# Tuning a nanobody against holo-[acyl-carrier-protein] synthase

An aspartate sits in a loop of holo-[acyl-carrier-protein] synthase from Bacillales, a negative charge flanked by valine and phenylalanine. The nanobody examined here is modelled against that loop and its surroundings. Every structure and outcome below comes from computer prediction, and none has been confirmed by experiment.

Target sequence: MIVGIGIDLVEMQRIKEMIEKQPKFLDRILTENEMTVFHSLSKKRQVEFLAGRFAAKEACSKAFGTGIGKEISFQDIEILNDEKGKPILKVDFPYIAHISITHTEHYAAAQVVFEEIR

Starting nanobody: QVQLVESGGGMVQPGGSLRLSCAASGFTFRNYHMSWVRRAPGKGPEWVSTIYTILNLKSYADSVKGRFTISRDNAKNTLYLQMNSLKPEDTALYYCTAEPAPGRRPNGIETEYWGQGTQVTVSS

Backbone model:
Amino acid sequence: MIVGIGIDLVEMQRIKEMIEKQPKFLDRILTENEMTVFHSLSKKRQVEFLAGRFAAKEACSKAFGTGIGKEISFQDIEILNDEKGKPILKVDFPYIAHISITHTEHYAAAQVVFEEIR
Amino acid sequence: QVQLVESGGGMVQPGGSLRLSCAASGFTFRNYHMSWVRRAPGKGPEWVSTIYTILNLKSYADSVKGRFTISRDNAKNTLYLQMNSLKPEDTALYYCTAEPAPGRRPNGIETEYWGQGTQVTVSS
Repeated sequence: MIVGIGIDLVEMQRIKEMIEKQPKFLDRILTENEMTVFHSLSKKRQVEFLAGRFAAKEACSKAFGTGIGKEISFQDIEILNDEKGKPILKVDFPYIAHISITHTEHYAAAQVVFEEIR
Repeated sequence: QVQLVESGGGMVQPGGSLRLSCAASGFTFRNYHMSWVRRAPGKGPEWVSTIYTILNLKSYADSVKGRFTISRDNAKNTLYLQMNSLKPEDTALYYCTAEPAPGRRPNGIETEYWGQGTQVTVSS
């Protein structure tokens, strides 16, 4: 049974500006393991990665019905790819999480679905 | 260095109550999901309850639902288990466990820490 759904859309230009003007905010958005991946990427891929992860974490908080910063933070949500490149969302909760992330030149989008474990 | 110290066990009659405590140190308490696991004589470990790091989420084994309540106090670095309506089959050594939440695991390393346990005995 589905217990939550969330979607978020973010502009790539906003993410570019965040990387250039607010580098400390990167440390608040990305977990240590995500930051390791981020730093291994080219500058173009860094924008795509951060945009995707930002959209995914916002979508995750919407799926819970809360905002980021009150009962859940960016650091409580981790998205890393498996060996096939599929994003896997990890949160400390007793549900099954499904996630998809996509982007165009100008936008990144993510969708999150939570369901009960049978 | 990580330490988990359980207390509050003892002997109690059926129908009685006990409150277990687990004092934690050596890690950032709010970043760890915490569980109670028990081991009855002659049996393997049995998961009892978990309290998660977000949204006040909790899970219970069917055998204890409605009788046991898990809670945590992040300001005191302490995990609790309130056990009501105790039965002889609840007799066991009760362990506190801790594991870092997703996103709080450096290099993806998973480590589960265990206390030494506190004995609960329910008998007439």

Residues are numbered sequentially along each chain, not by an antibody scheme. At the start, all three of the nanobody's binding loops meet target Asp92. CDR1 and CDR2 hydrogen-bond to it, CDR2 also covers target Phe64, Phe93 and Pro94, and CDR3 extends to target Asn33 and Asp76. Each variant is compared with the parent, meaning the best design so far.

1. Problem: Does G103A raise predicted binding? Solution: It doesn't; it lowers it sharply. Binder Gly103, in CDR3, only grazes target Thr31, Gln75 and Glu78, yet with alanine no reliable complex emerges. Those faint contacts don't explain the loss, though this version of the loop may need glycine's flexibility. The parent stays.

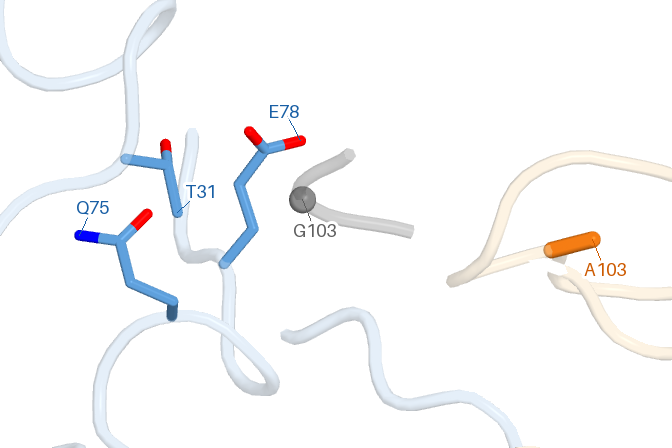
G103A on the parent's pose, with the old residue in gray, the new in orange, and target Thr31, Gln75 and Glu78 in blue. In every panel, a dashed line is a polar contact in that particular model; the description keeps to bonds found in a majority of the models.

2. Problem: Suppose someone swaps in S59R. Is that an upgrade for predicted binding? Solution: No, a downgrade, and it is dropped. Binder Ser59, in CDR2, brushes target Pro94, while arginine rests against it. The added contact doesn't account for the decline.

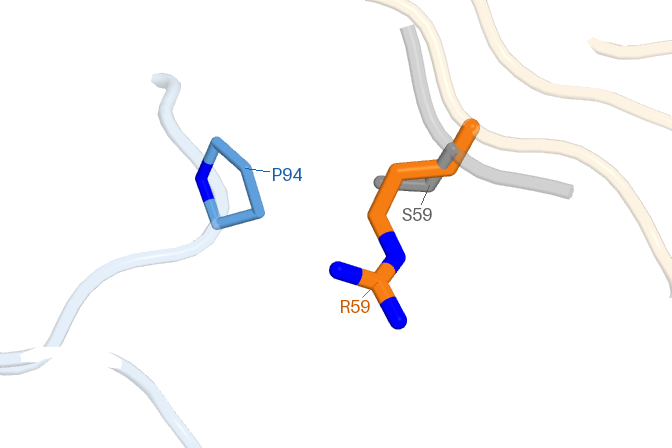
S59R beside target Pro94.

3. Problem: Is L57A expected to improve, impair or maintain binding? Solution: It likely improves it, and this variant becomes the parent. Binder Ala57, in CDR2, keeps leucine's contacts with target Phe93 and Pro94. Nearby, binder Ile54 gains target Ile72 and Phe93, plus a backbone-to-backbone hydrogen bond with Asp92, although binder Leu55 loses target Phe64 and binder Pro102 loses target Val91. The smaller side chain may let CDR2 settle closer.

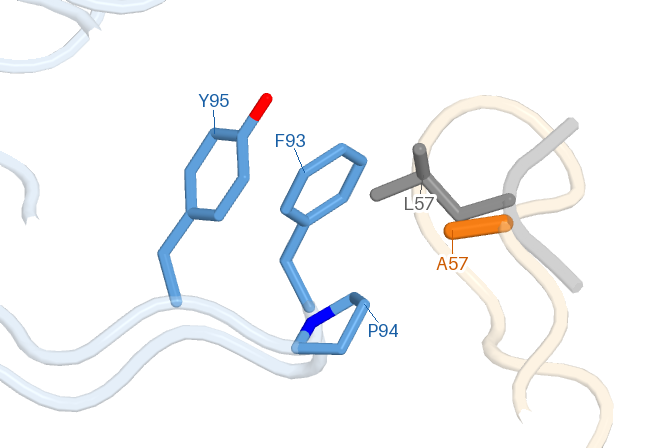
L57A with target Phe93, Pro94 and Tyr95.

4. Problem: Do I54V, A57D and P102Q together raise predicted binding? Solution: They don't; it falls steeply, and the parent stands. Binder Ile54 and Ala57 normally lie against the hydrophobic patch around target Phe93, and binder Pro102 against target Lys90 and Asp92. The variant cannot be placed with confidence. Less hydrophobic bulk and a new charge at the patch could both hurt, but neither is tested alone.

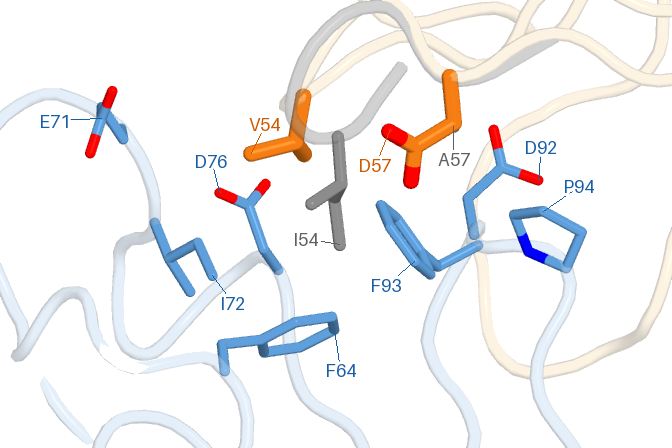
I54V and A57D on the parent's pose, near target Phe64, Ile72, Phe93 and Pro94.

5. Problem: Would swapping in T53H, I54N and P102V be an upgrade? Solution: No, a large downgrade in predicted binding, so none is kept. In the parent, binder Thr53 hydrogen-bonds to target Asp92, which binder Ile54 and Pro102 also touch. The variant has no dependable pose. Polar asparagine may suit isoleucine's oily surroundings poorly, though the blame could be shared.

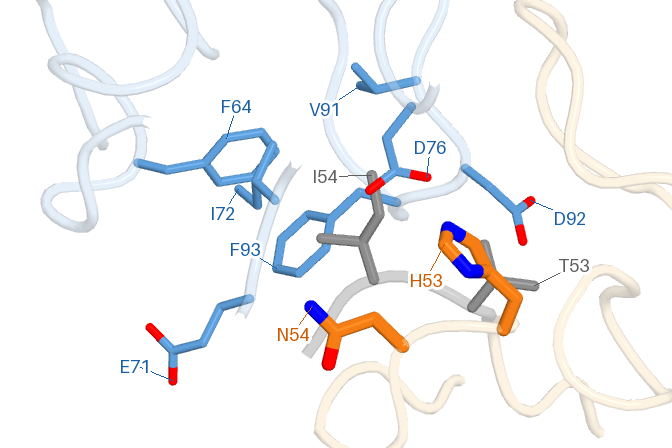
T53H and I54N on the parent's pose, among target Phe64, Ile72, Asp92 and Phe93.

6. Problem: Does H33S improve, impair or maintain modelled binding? Solution: It likely maintains it, and the parent keeps histidine. Binder His33, in CDR1, both leans on target Asp92 and hydrogen-bonds to it. Serine keeps only the bond, which may be the part that matters. Elsewhere, binder Pro102 regains target Val91, while binder Arg105 comes near the like charge of target Lys90.

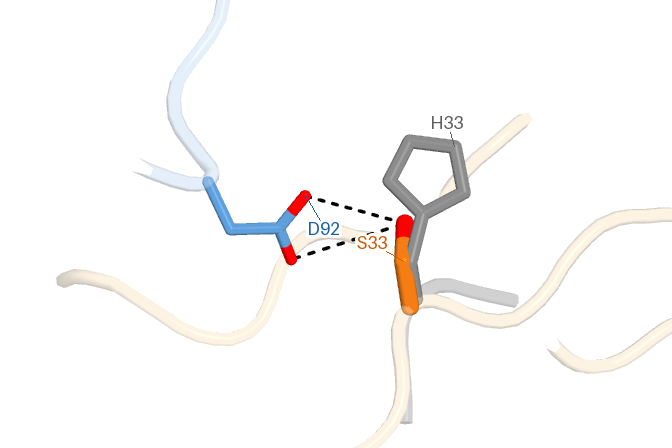
H33S next to target Asp92.

7. Problem: Does combining P102Y, G103Y and P106R raise predicted binding? Solution: It doesn't; it lowers it greatly, and the set is discarded. Binder Pro102 normally rests on target Lys90 and Asp92, while binder Gly103 and Pro106 skim the surface. No convincing complex remains. Replacing two prolines and a glycine with bulky residues plausibly reshapes CDR3.

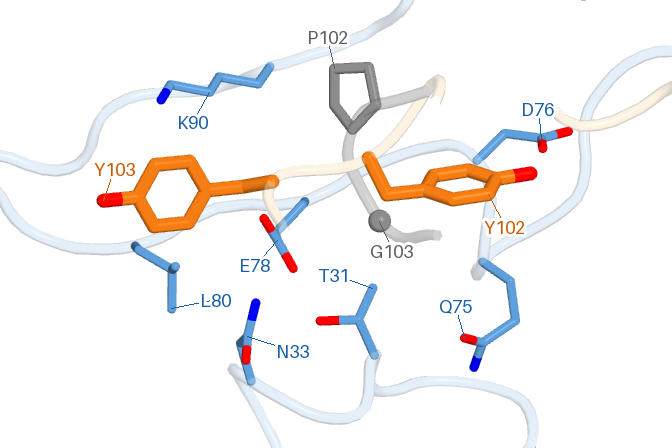
P102Y and G103Y on the parent's pose, near target Gln75, Asp76, Glu78 and Lys90.

8. Problem: Suppose Y52L, I54R and P102K go in together. Is that an upgrade? Solution: No, predicted binding is far worse, and the parent is unchanged. Binder Tyr52 normally spans target Asp92, Phe93 and Pro94, with binder Ile54 and Pro102 against the same loop. The variant's placement is uncertain. Added positive charge might seem suited to an aspartate, but these positions probably depend on close nonpolar fit.

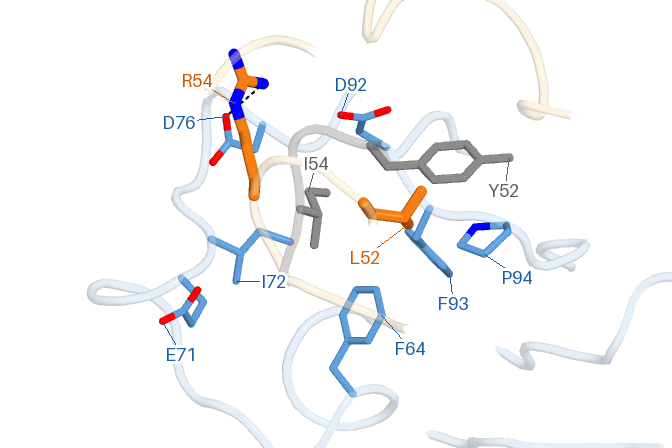
Y52L and I54R with target Phe64, Ile72, Asp92, Phe93 and Pro94.

9. Problem: Are G103A, P106K and E110G together expected to improve, impair or maintain binding? Solution: They likely improve it, and all three join the parent. Binder Ala103 now sits against target Asp76 and Ile77, and binder Lys106 against target Glu32, where the old residues made only glancing contact. Binder position 110 has no steady partner either way, and binder Leu55 loses target Glu71. G103A fares badly in variant 1, so its effect appears to depend on the surrounding sequence.

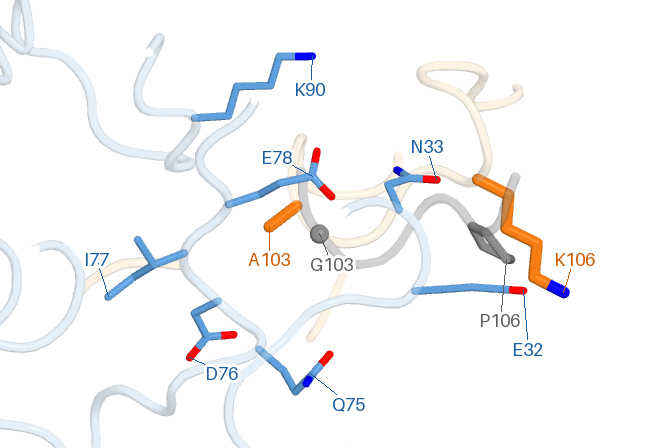
G103A and P106K with target Glu32, Asn33, Asp76 and Ile77.

10. Problem: Does the reversal K106P raise predicted binding? Solution: It doesn't; it cuts it sharply, so lysine stays. Binder residue 106 leaves target Glu32 for Pro94 and Ile117, suggesting a substantial rearrangement. Binder Ala103 trades target Asp76 and Ile77 for a backbone hydrogen bond to Asp92, and binder Arg104 loses target Gln75. Alongside variant 1, this suggests that the loop tolerates Pro106 with Gly103 much better than with Ala103.

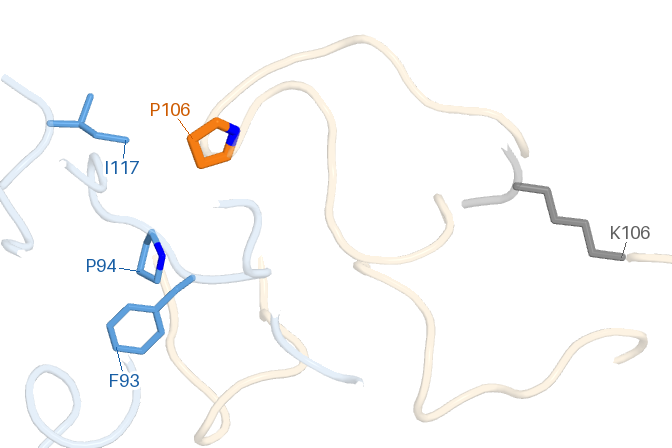
K106P, with the parent laid onto the variant's pose, near target Phe93, Pro94 and Ile117.

11. Problem: Would swapping in I54T upgrade predicted binding? Solution: No, it is a downgrade, and isoleucine stays. Binder Thr54 still touches target Phe64, Ile72 and Phe93. It gains target Val91 and another hydrogen bond to the Asp92 backbone, but loses packing against Asp76 and Asp92. The extra bond apparently cannot replace isoleucine's hydrophobic bulk.

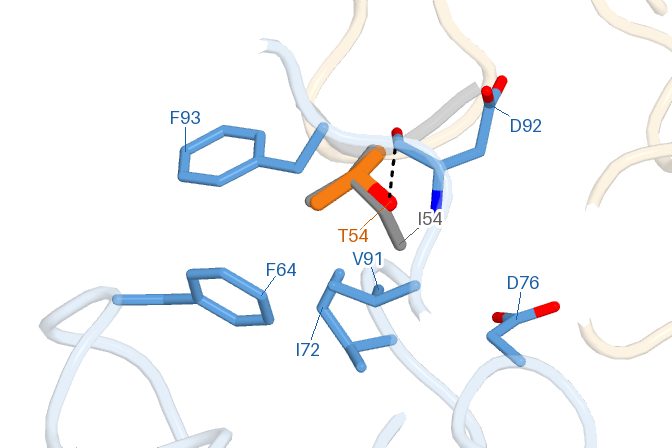
I54T among target Phe64, Ile72, Asp76, Val91, Asp92 and Phe93.

12. Problem: Does T53R improve, impair or maintain computed binding? Solution: It likely impairs it and is not kept. Binder Arg53 forms a salt bridge with target Asp76 and a hydrogen bond to the Glu71 backbone. Its own backbone still bonds to target Asp92, but threonine's side-chain bond there is gone. That compact interaction may be worth more than contacts made by a long, flexible side chain.

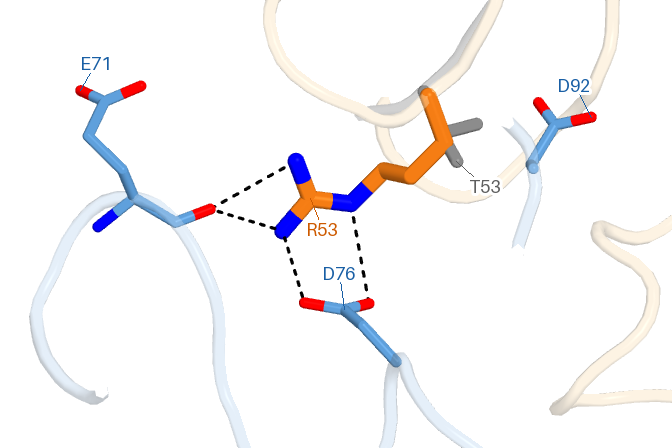
T53R with target Glu71, Asp76 and Asp92.

13. Problem: Does G108D raise predicted binding? Solution: It doesn't; the result is flat, and glycine stays. Binder Gly108, in CDR3, hardly reaches target Asn33, whereas aspartate forms a salt bridge with target Lys90. The pairing may only repay the cost of drawing both charges away from water.

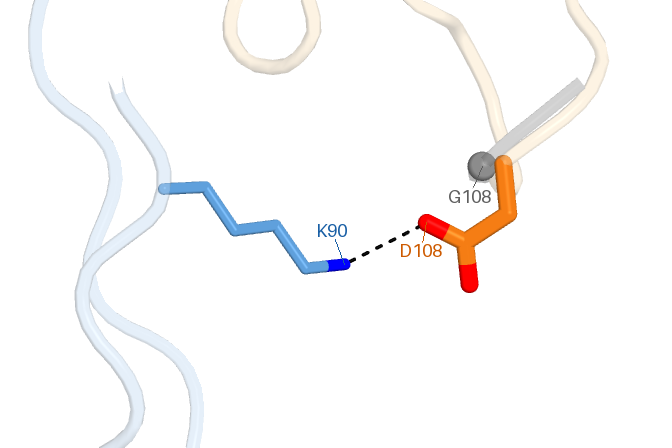
G108D beside target Lys90.

14. Problem: Suppose someone swaps in L55P. Is that an upgrade? Solution: No, a downgrade in modelled binding, so leucine remains. Binder Leu55, in CDR2, lies against target Ile72 and Phe93 in this parent, while proline meets only target Glu71. Lost hydrophobic cover is a likely cause, and proline may also strain the loop.

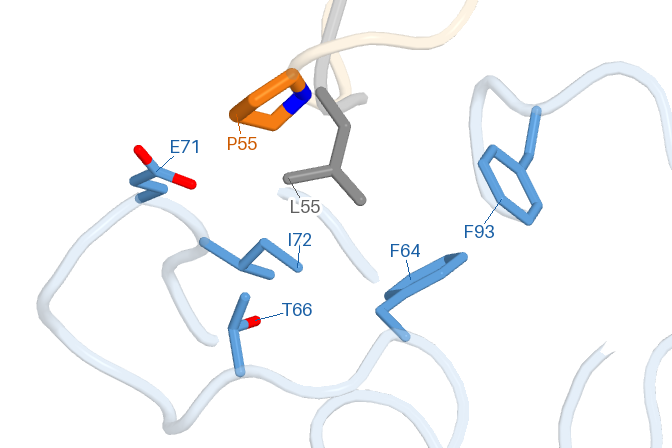
L55P near target Phe64, Glu71, Ile72 and Phe93.

15. Problem: On the current parent, is S59R expected to improve, impair or maintain binding? Solution: It likely improves it and is carried forward. Where serine only brushes target Pro94, binder Arg59 presses against it and hydrogen-bonds to its backbone. That bond is absent in variant 2. The intervening mutations, perhaps nearby L57A, may allow arginine a better approach.

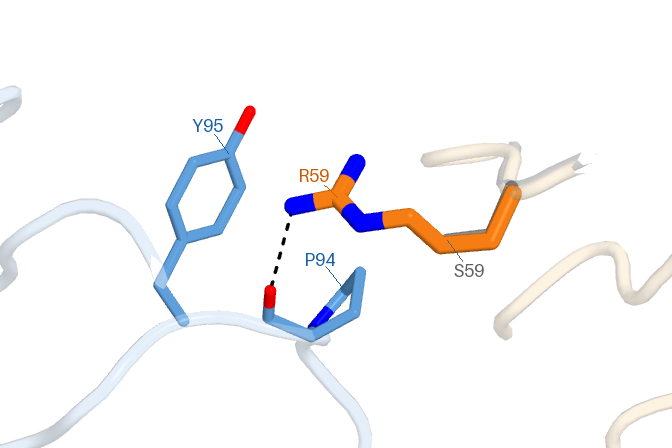
S59R with target Pro94 and Tyr95.

16. Problem: Does G108N raise predicted binding? Solution: It doesn't; little changes, and the parent stands. Binder Asn108 exchanges glycine's faint touch on target Asn33 for a hydrogen bond to target Lys90. As with aspartate, reaching that lysine seems to add little.

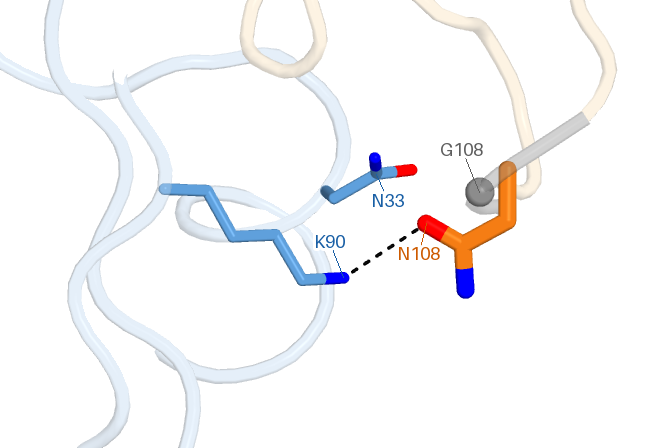
G108N with target Asn33 and Lys90.

17. Problem: Would H33Y, A57R and R105T together be an upgrade? Solution: No, they are a severe downgrade in predicted binding and are dropped. In the parent, binder His33 bonds to target Asp92, binder Ala57 meets target Phe93 and Pro94, and the backbone of binder Arg105 bonds to target Asn33. The variant yields no trustworthy pose. Crowding at position 57 would fit variant 3, but the three effects cannot be separated.

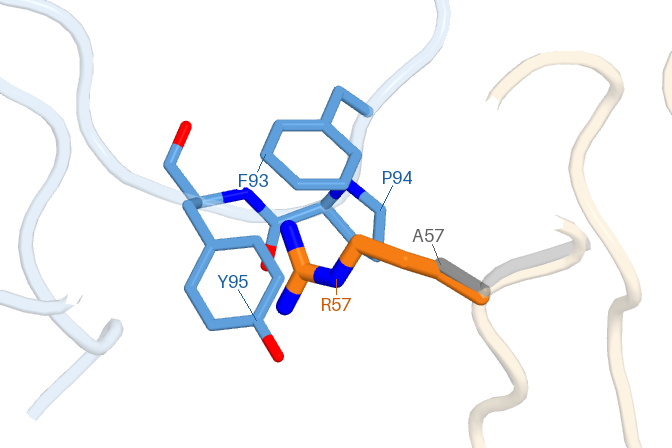
A57R on the parent's pose, beside target Phe93, Pro94 and Tyr95.

The best design overall is variant 15, which carries L57A, S59R, G103A, P106K and E110G. It is predicted to bind far better than the start, and its confidently modelled interface includes a salt bridge between binder Lys106 and target Glu32.

Final sequence: QVQLVESGGGMVQPGGSLRLSCAASGFTFRNYHMSWVRRAPGKGPEWVSTIYTILNAKRYADSVKGRFTISRDNAKNTLYLQMNSLKPEDTALYYCTAEPAPARRKNGIGTEYWGQGTQVTVSS

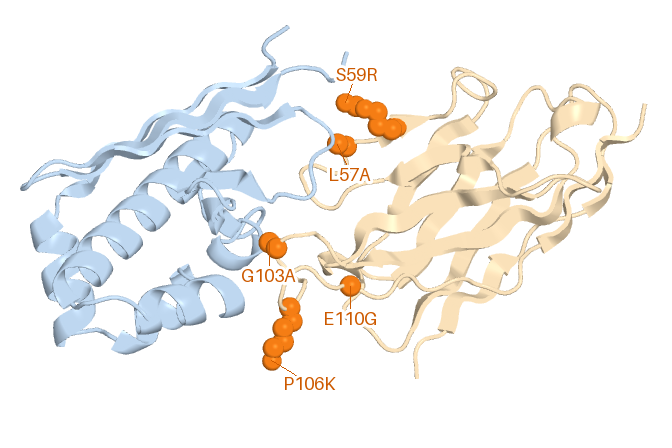
The final complex, with the target in pale blue, the binder in pale orange, and side chains that differ from the start as orange spheres.

The predictions favor a binder that surrounds target Asp92 with hydrogen bonds and covers the hydrophobic surface beside it. On the binder, that means a compact hydroxyl at Thr53, a donor such as histidine or serine at position 33, and full-sized hydrophobic side chains at Ile54 and Leu55. Small alanine beats leucine at position 57, and with the other retained mutations in place, Arg59 reaches the backbone of target Pro94.

In CDR3, they favor binder Lys106 facing target Glu32, accompanied by Ala103. Binder Tyr52, Pro102 and Arg104 also hold contacts, though none is tested alone, while polar contacts from position 108 bring no clear gain. The predictions argue against a polar residue at binder position 54, arginine at 53, proline at 55, and pairing Pro106 with Ala103.